A minibinder for an acetolactate synthase regulatory subunit

A methionine stood out at this site, a greasy side chain on a target strand otherwise rich in charged residues. The target was an acetolactate synthase 3 regulatory subunit domain protein from Sphingomonadales, and the binder was a 63-residue miniprotein. Every structure and outcome here was computed, and nothing was measured.

Target sequence: MSHRLEIDFAMNEGAVLRMIGLVERRGFEVRGIRMTEAGDGRGALALDLRPRDAGRNLGIVAGHLQRLYDVEAVCCFSPEPTQGTVQ

Starting binder: PKKELYIGNDEIEALAEEVKRYRGNREKQKEIVRDFLRRKEPTEKIPDQNLEALLELLIRKAQ

Backbone model:
């Protein structure tokens, strides 16, 4: 199973650290990092994730990320347990 | 022009092992991460926040 977050954010000091720290504290292991600079002090962060425990909800983490001052938008992508072959 | 930096899991794991070898030596750990980021983006100044974020992740993985 793979999980992914895509985050548009203002590149304030410590923003990336705050986002990665929040994701890790909420039980997702970061397995890949993509950083894109758009100019004008804005950036995009894409994280490839793995839940550390069963039952972790990436949508809840996305909601917490959205409340950060730095964060403009969050999209989350999770495996679909009712449609796939996931046991 | 947009700039992109990608760090995959294999790279994260290799860096974590290297960082683990220098447990207790924060300056050497920073140097390892800085050298890696320089190789990925040789023409760019690396923001301190990106270095610190990556180092924190690597230290957690090295435990």
């Amino acid at each position: 199973m793979s999980h992914r977050l895509e985050i548009d954010f203002a590149m304030n000091e410590g923003a990336v650290l705050r986002m990665i720290g929040l994701v890790e504290r909420r039980g997702f292991e970061v397995r890949g990092i993509r950083m894109t600079e758009a100019g004008d002090g804005r950036g995009a962060l894409a994280l490839d994730l793995r839940p550390r425990d069963a039952g972790r909800n990436l949508g809840i983490v996305a909601g917490h990320l959205q409340r950060l001052y730095d964060v403009e938008a969050v999209c989350c992508f999770s495996p679909e347990p009712t449609q796939g072959t996931v046991q | 022009p947009k700039k992109e930096l990608y760090i995959g899991n294999d790279e994260i794991e290799a860096l974590a092992e290297e960082v683990k070898r220098y447990r207790g030596n924060r300056e050497k750990q920073k140097e390892i991460v800085r050298d890696f980021l320089r190789r990925k983006e040789p023409t760019e100044k690396i923001p301190d926040q990106n270095l610190e974020a990556l180092l924190e992740l690597l230290i957690r993985k090295a435990q």

At the start, binder residues Lys3, Leu5, Ile7 and Asn9 made backbone hydrogen bonds to the target's Glu37, Met35, Ile33 and Arg31, respectively, pairing strand with strand. The binder's third helix lay across target Val16, Leu17, Val30 and that methionine, Met35. Each variant below carried binder edits made to the best design so far and was compared with it.

1. Per the model, K3R with Y6E probably impaired recognition of the target. Binder Lys3 had bonded through its backbone to target Glu37, and binder Tyr6 had rested against target Arg34. Arginine kept the positive charge, and glutamate might have paired with Arg34, but the variant could not be placed reliably, so neither idea could be checked. Both edits were dropped.

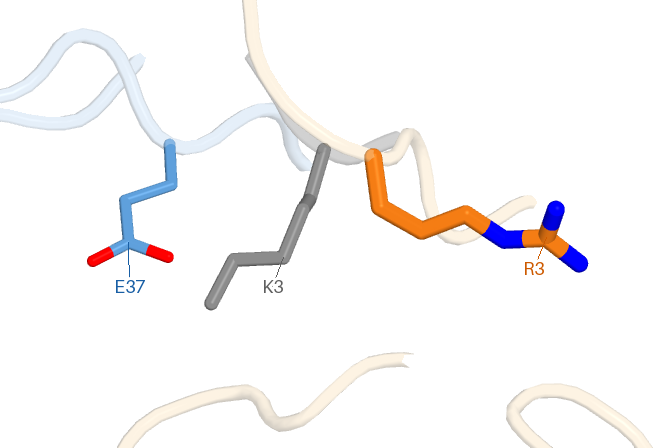
K3R beside target Glu37, with the old side chain gray, the new one orange and target residues blue. In every panel, a dashed line is a polar contact in that particular model; the discussion ignores those that don't recur across predictions.

2. P1S with K2N appeared to leave modeled binding about the same. Neither position held a steady target contact before or after, as is common at a chain end. Elsewhere, binder Gln49 traded a hydrogen bond to the target's Ala15 backbone for one to Met11, among other small rearrangements. The starting design stayed.

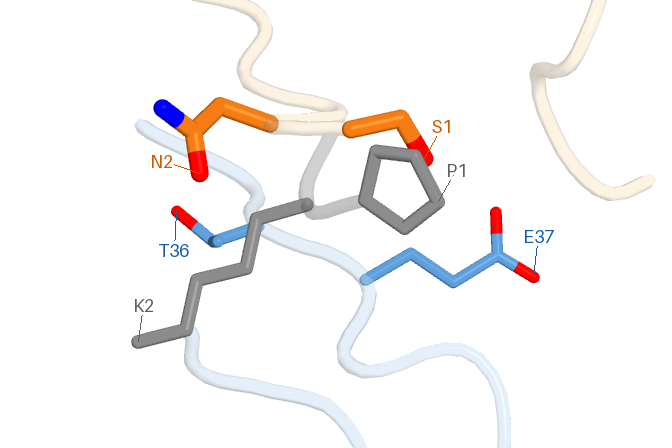
P1S and K2N near target Thr36 and Glu37.

3. K2R with E13P shifted predicted binding sharply for the worse. Neither original residue had a lasting contact with the target, yet the variant found no dependable position on it. I suspect the proline: lacking an amide hydrogen, it could disturb the binder's first helix, where Asn9 and Ile12 met target Arg31. The pair was discarded.

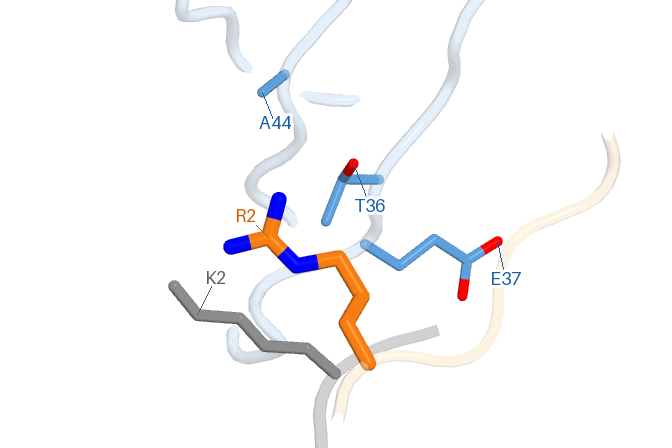
K2R near target Thr36, Glu37 and Ala44, with the variant laid onto the earlier design's pose.

4. What I12L and K45E did, basically, was boost predicted binding. Binder Leu12 leaned on target Arg31 as isoleucine had, and position 45 stayed clear of the target despite its reversed charge. Binder Lys61 gained a hydrogen bond to the target's Val30 backbone, while binder Gln49 moved from target Val16 to Gly14. Any benefit seemed indirect and could not be assigned to either edit. This became the best design so far.

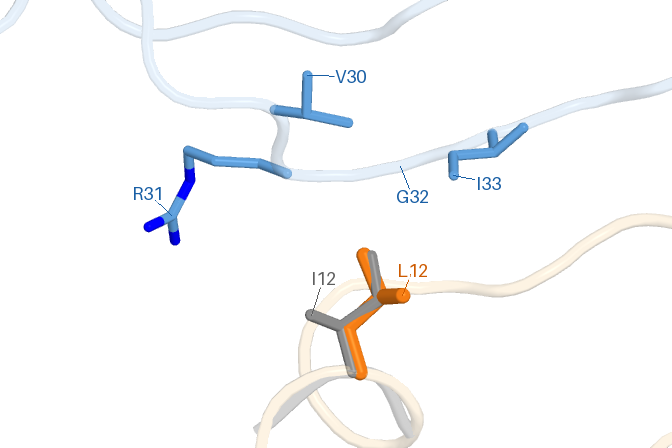
I12L beside target Val30, Arg31, Gly32 and Ile33.

5. Per the model, Y6H, N9E and P47H together probably weakened recognition. Binder Glu9 kept the backbone bond to target Arg31 and added a salt bridge, while binder His47, like the proline, only grazed target Glu37. Binder His6 still met target Arg34 but lost tyrosine's contact with Ile33. The new charge pairing did not carry the combination, perhaps because exposed salt bridges compete with water. None of the edits was kept.

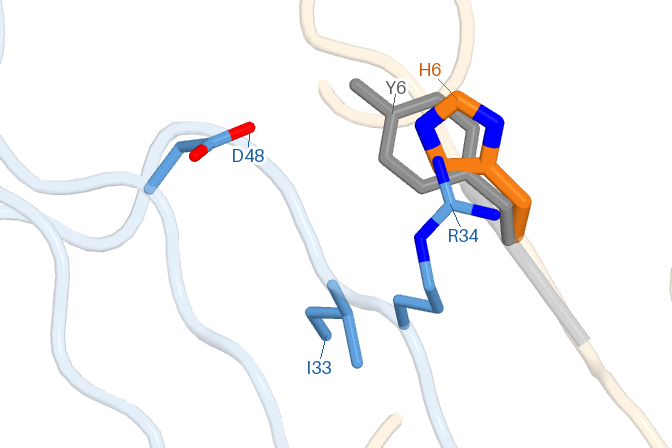
Y6H near target Ile33, Arg34 and Asp48.

6. L12S with R60H appeared to impair modeled binding severely. Binder Leu12 had offered a nonpolar surface to target Arg31, and binder Arg60 had formed a salt bridge with target Glu24. Serine is small and polar, and histidine is shorter than arginine and mostly uncharged, so both interactions may have suffered. No trustworthy complex emerged to show this, and the variant was set aside.

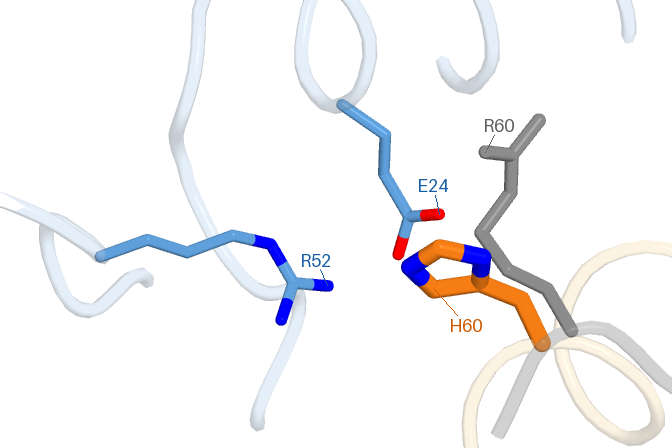
R60H near target Glu24 and Arg52, with the variant laid onto the earlier design's pose.

7. Y6H with A53L moved predicted binding strongly in the unfavorable direction. Binder His6 now only brushed target Ile33 and Arg34, both of which tyrosine had contacted. Binder Leu53 met the same target residues as alanine, Val16 and Leu17, so its bulk won no new partner and may have crowded the helix. Binder Arg60 also came close to the like-charged target Arg25. Neither edit went forward.

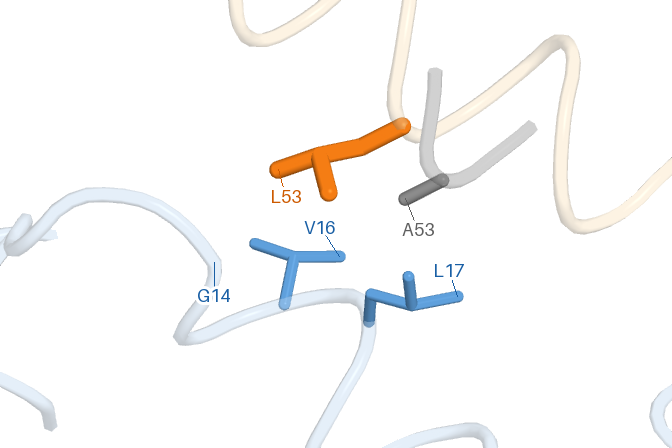
A53L beside target Gly14, Val16 and Leu17.

8. N50Q, L54F and R60Y greatly reduced predicted binding. In the binder's third helix, Asn50 had lain against target Met35, Leu54 had just reached target Ile33, and Arg60 had paired with target Glu24. The edits enlarged the first two and removed the charge from the third. Crowding or a lost salt bridge could be responsible, but the placement was too uncertain to say. All three were dropped.

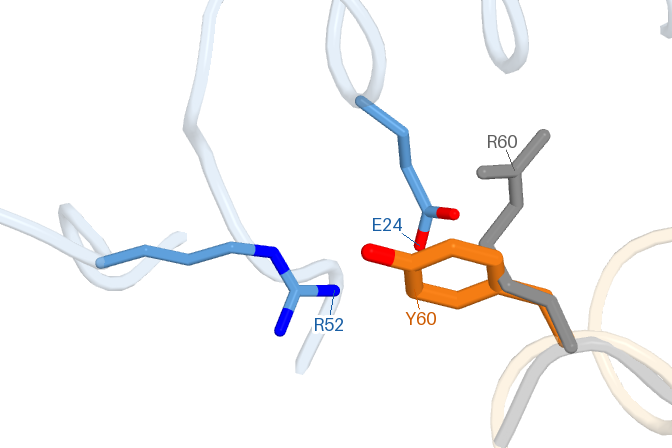
R60Y near target Glu24 and Arg52, with the variant laid onto the earlier design's pose.

9. Per the model, P1F with L57I probably left recognition intact. Binder Ile57 touched target Ile20 and Ile33 as well as Val30, leucine's partner, and binder Phe1 skimmed target Glu37. Meanwhile, binder Leu5 lost its side-chain contact with target Met35. The nonpolar patch around Val30 seemed to accept either isomer, and the best design so far was unchanged.

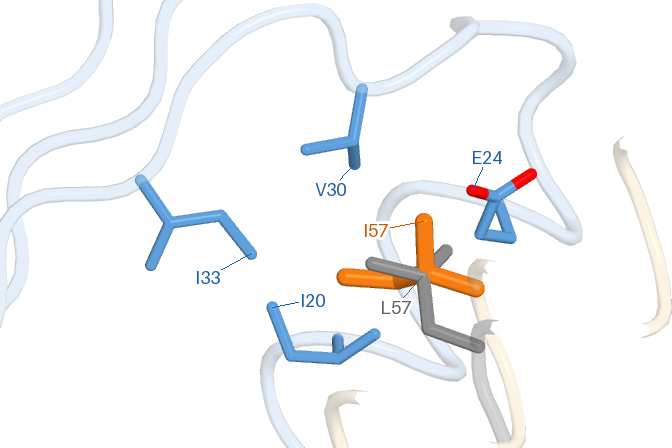
L57I among target Ile20, Glu24, Val30 and Ile33.

10. Y6V with N50I appeared to enhance modeled binding substantially. Binder Asn50 had touched only target Met35, whereas isoleucine reached both Met35 and Val16, plausibly a better match for two greasy side chains than a polar amide. Binder Val6 kept the contact with target Arg34 but not Ile33, and valine's preference for strands may have steadied the backbone pairing. Either edit could have contributed, and both were carried forward.

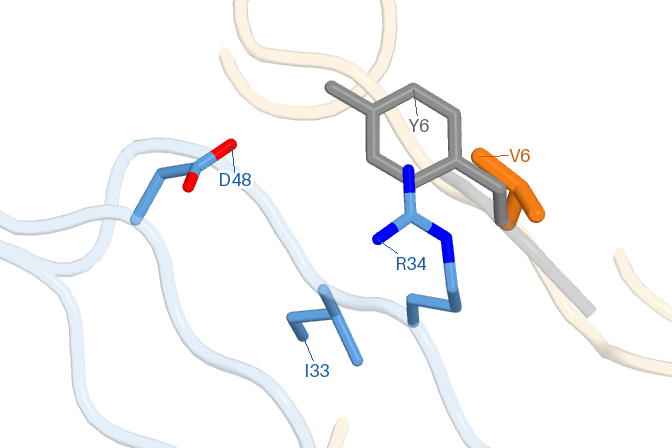
Y6V near target Ile33, Arg34 and Asp48.

11. N9A with L12F shifted predicted binding far in the wrong direction. Binder Asn9 had met target Arg31 through both a backbone bond and close contact, while binder Leu12 had sat against target Val30 and Arg31. Alanine could in principle keep that bond but offers less surface, and phenylalanine may have been too large for this corner. The complex was too poorly defined to tell, and the edits were discarded.

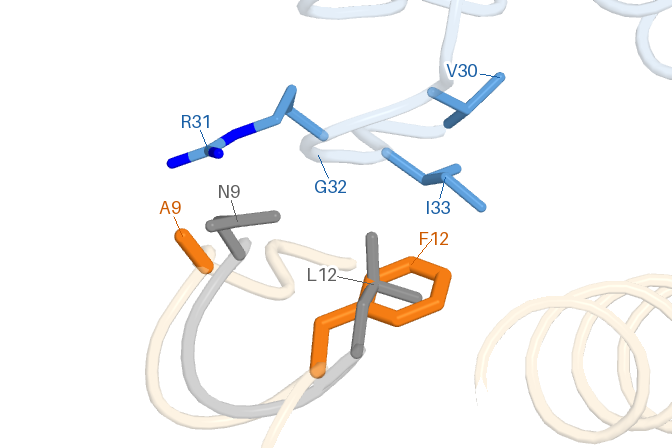
N9A and L12F beside target Val30, Arg31, Gly32 and Ile33.

12. What L12I and I50M did was reduce predicted binding. Binder Ile12 retained target Arg31 but lost Val30, and binder Lys61 lost its hydrogen bond to that valine's backbone. Binder Met50 stayed on target Met35 but exchanged Val16 for Ile33. A flexible methionine may have filled this space less well than isoleucine, though the two edits were not separated. Neither was kept.

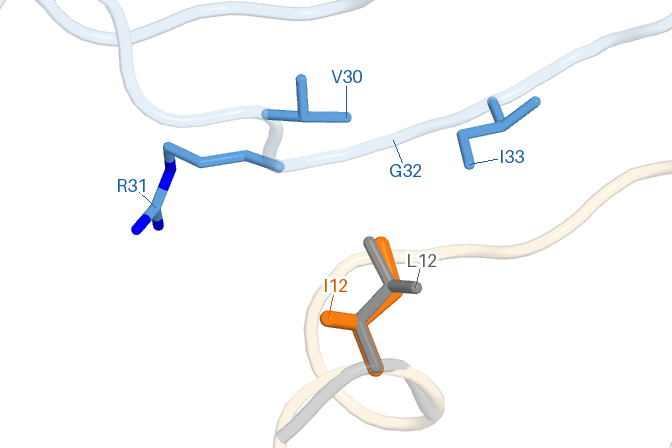
L12I beside target Val30, Arg31, Gly32 and Ile33.

13. Per the model, K3R with E52L probably enhanced recognition. Binder Lys3 had by now held target Glu37 through a salt bridge alone; arginine kept it and added close contact and a backbone hydrogen bond. Neighboring Lys2 also engaged target Glu37, Ala38 and Gly39. Binder Leu52 gave up glutamate's faint contact with target Leu17. The contacts suggested a better-anchored strand end, without isolating K3R as the cause. Both edits were retained.

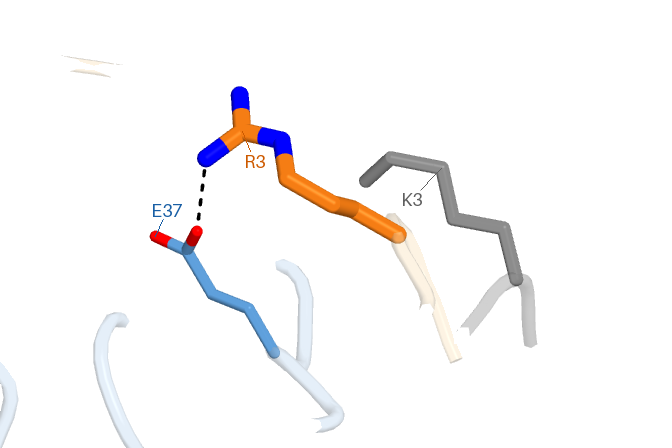
K3R beside target Glu37.

14. I50T with L54V appeared to impair modeled binding heavily. Binder Thr50 still touched target Met35 but no longer Val16, and binder Val54 fell short of target Ile33, which leucine had just reached. Binder Lys2 and Arg3 also lost some of their hold around target Glu37. Shrinking both helix residues probably left the nonpolar surface poorly covered. The variant was dropped.

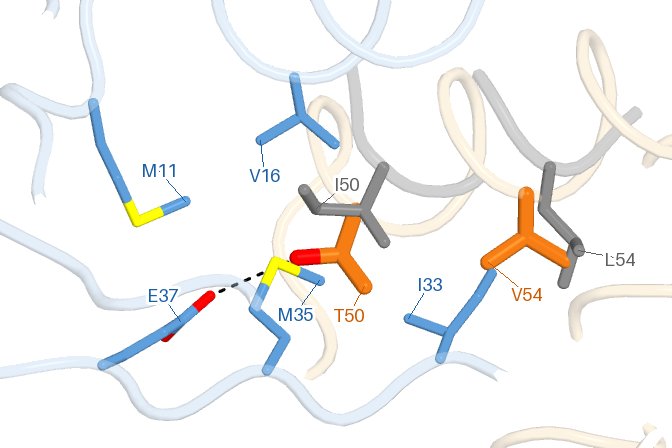
I50T and L54V near target Met11, Val16, Ile33, Met35 and Glu37.

15. L57F with K61W shifted predicted binding steeply downward. Binder Leu57 had nestled among target Ile20, Glu24 and Val30, and binder Lys61 had supplied a salt bridge to target Glu29 and a hydrogen bond to the Val30 backbone. Two large rings may not have fitted, and tryptophan cannot form that salt bridge. The model settled on no credible arrangement, and neither edit was kept.

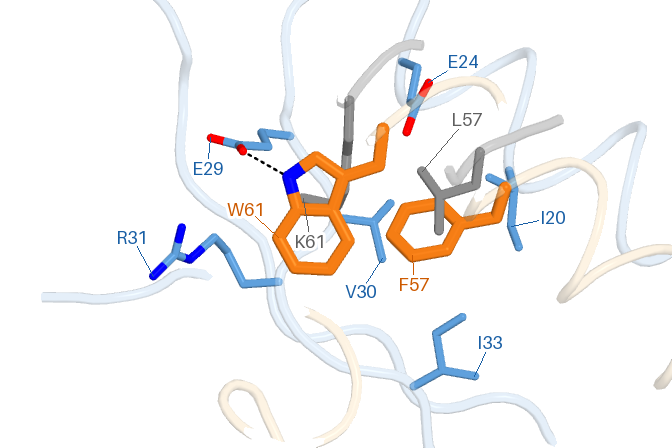
L57F and K61W near target Ile20, Glu24, Glu29, Val30, Arg31 and Ile33.

16. P1S, L12I and P47F together boosted predicted binding. Binder Ile12 met target Arg31 just as leucine had, and neither Ser1 nor Phe47 made a steady target contact. Elsewhere, binder Thr43 gained a hydrogen bond to target Glu37 and binder Glu45 reached target Met11, while binder Lys2 let go. Replacing two prolines may have let the backbone adjust, but the edited residues' own contacts did not explain the gain. All three were kept.

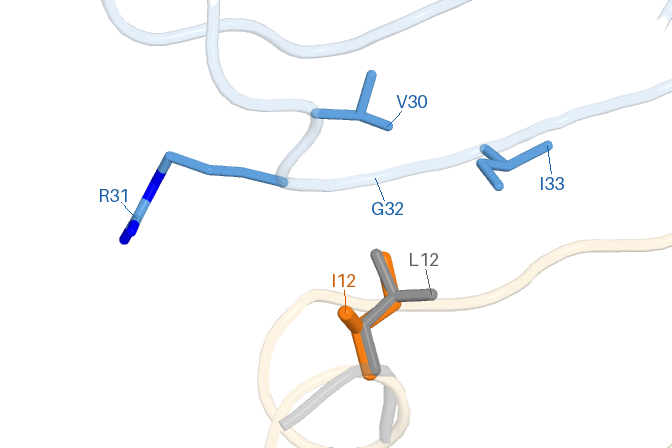
L12I beside target Val30, Arg31, Gly32 and Ile33.

That last variant was the best overall, with a confidently modeled interface and predicted binding far better than the start's. It carried P1S, K3R, Y6V, K45E, P47F, N50I and E52L, with position 12 back at isoleucine.

Final binder: SKRELVIGNDEIEALAEEVKRYRGNREKQKEIVRDFLRRKEPTEEIFDQILLALLELLIRKAQ

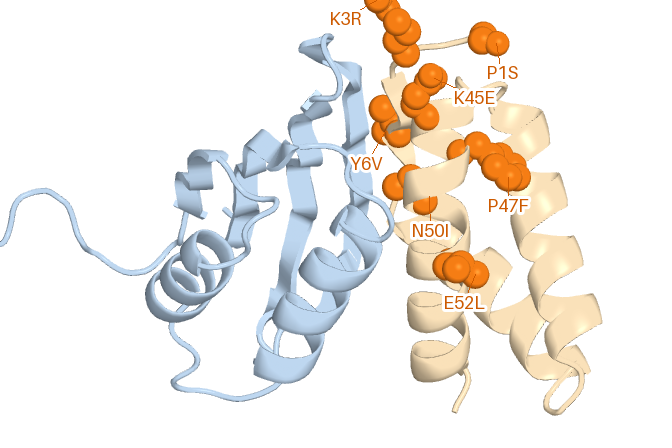
The whole final complex, with the target pale blue, the binder pale orange and side chains that differ from the start as orange spheres.

For this target, the predictions favored backbone pairing from binder positions 3, 5, 7 and 9 to target Glu37, Met35, Ile33 and Arg31. Along that stretch they favored arginine at 3 beside Glu37, valine at 6 against Arg34, and leucine or isoleucine at 12 against Arg31. On the binder's third helix, they favored isoleucine at 50 over target Met35, alanine at 53 against Val16 and Leu17, and leucine or isoleucine at 57 against Val30. Binder Gln49 bonded to the target backbone around Asn12, and positive residues at 60 and 61 matched target Glu24 and Glu29.

Every variant combined edits, so the warnings are inferences too. The predictions disfavored designs with proline at 13, histidine or glutamate at 6, serine or phenylalanine at 12, threonine, glutamine or methionine at 50, extra bulk at 53, 54 or 57, or loss of the positive charge at 60 or 61.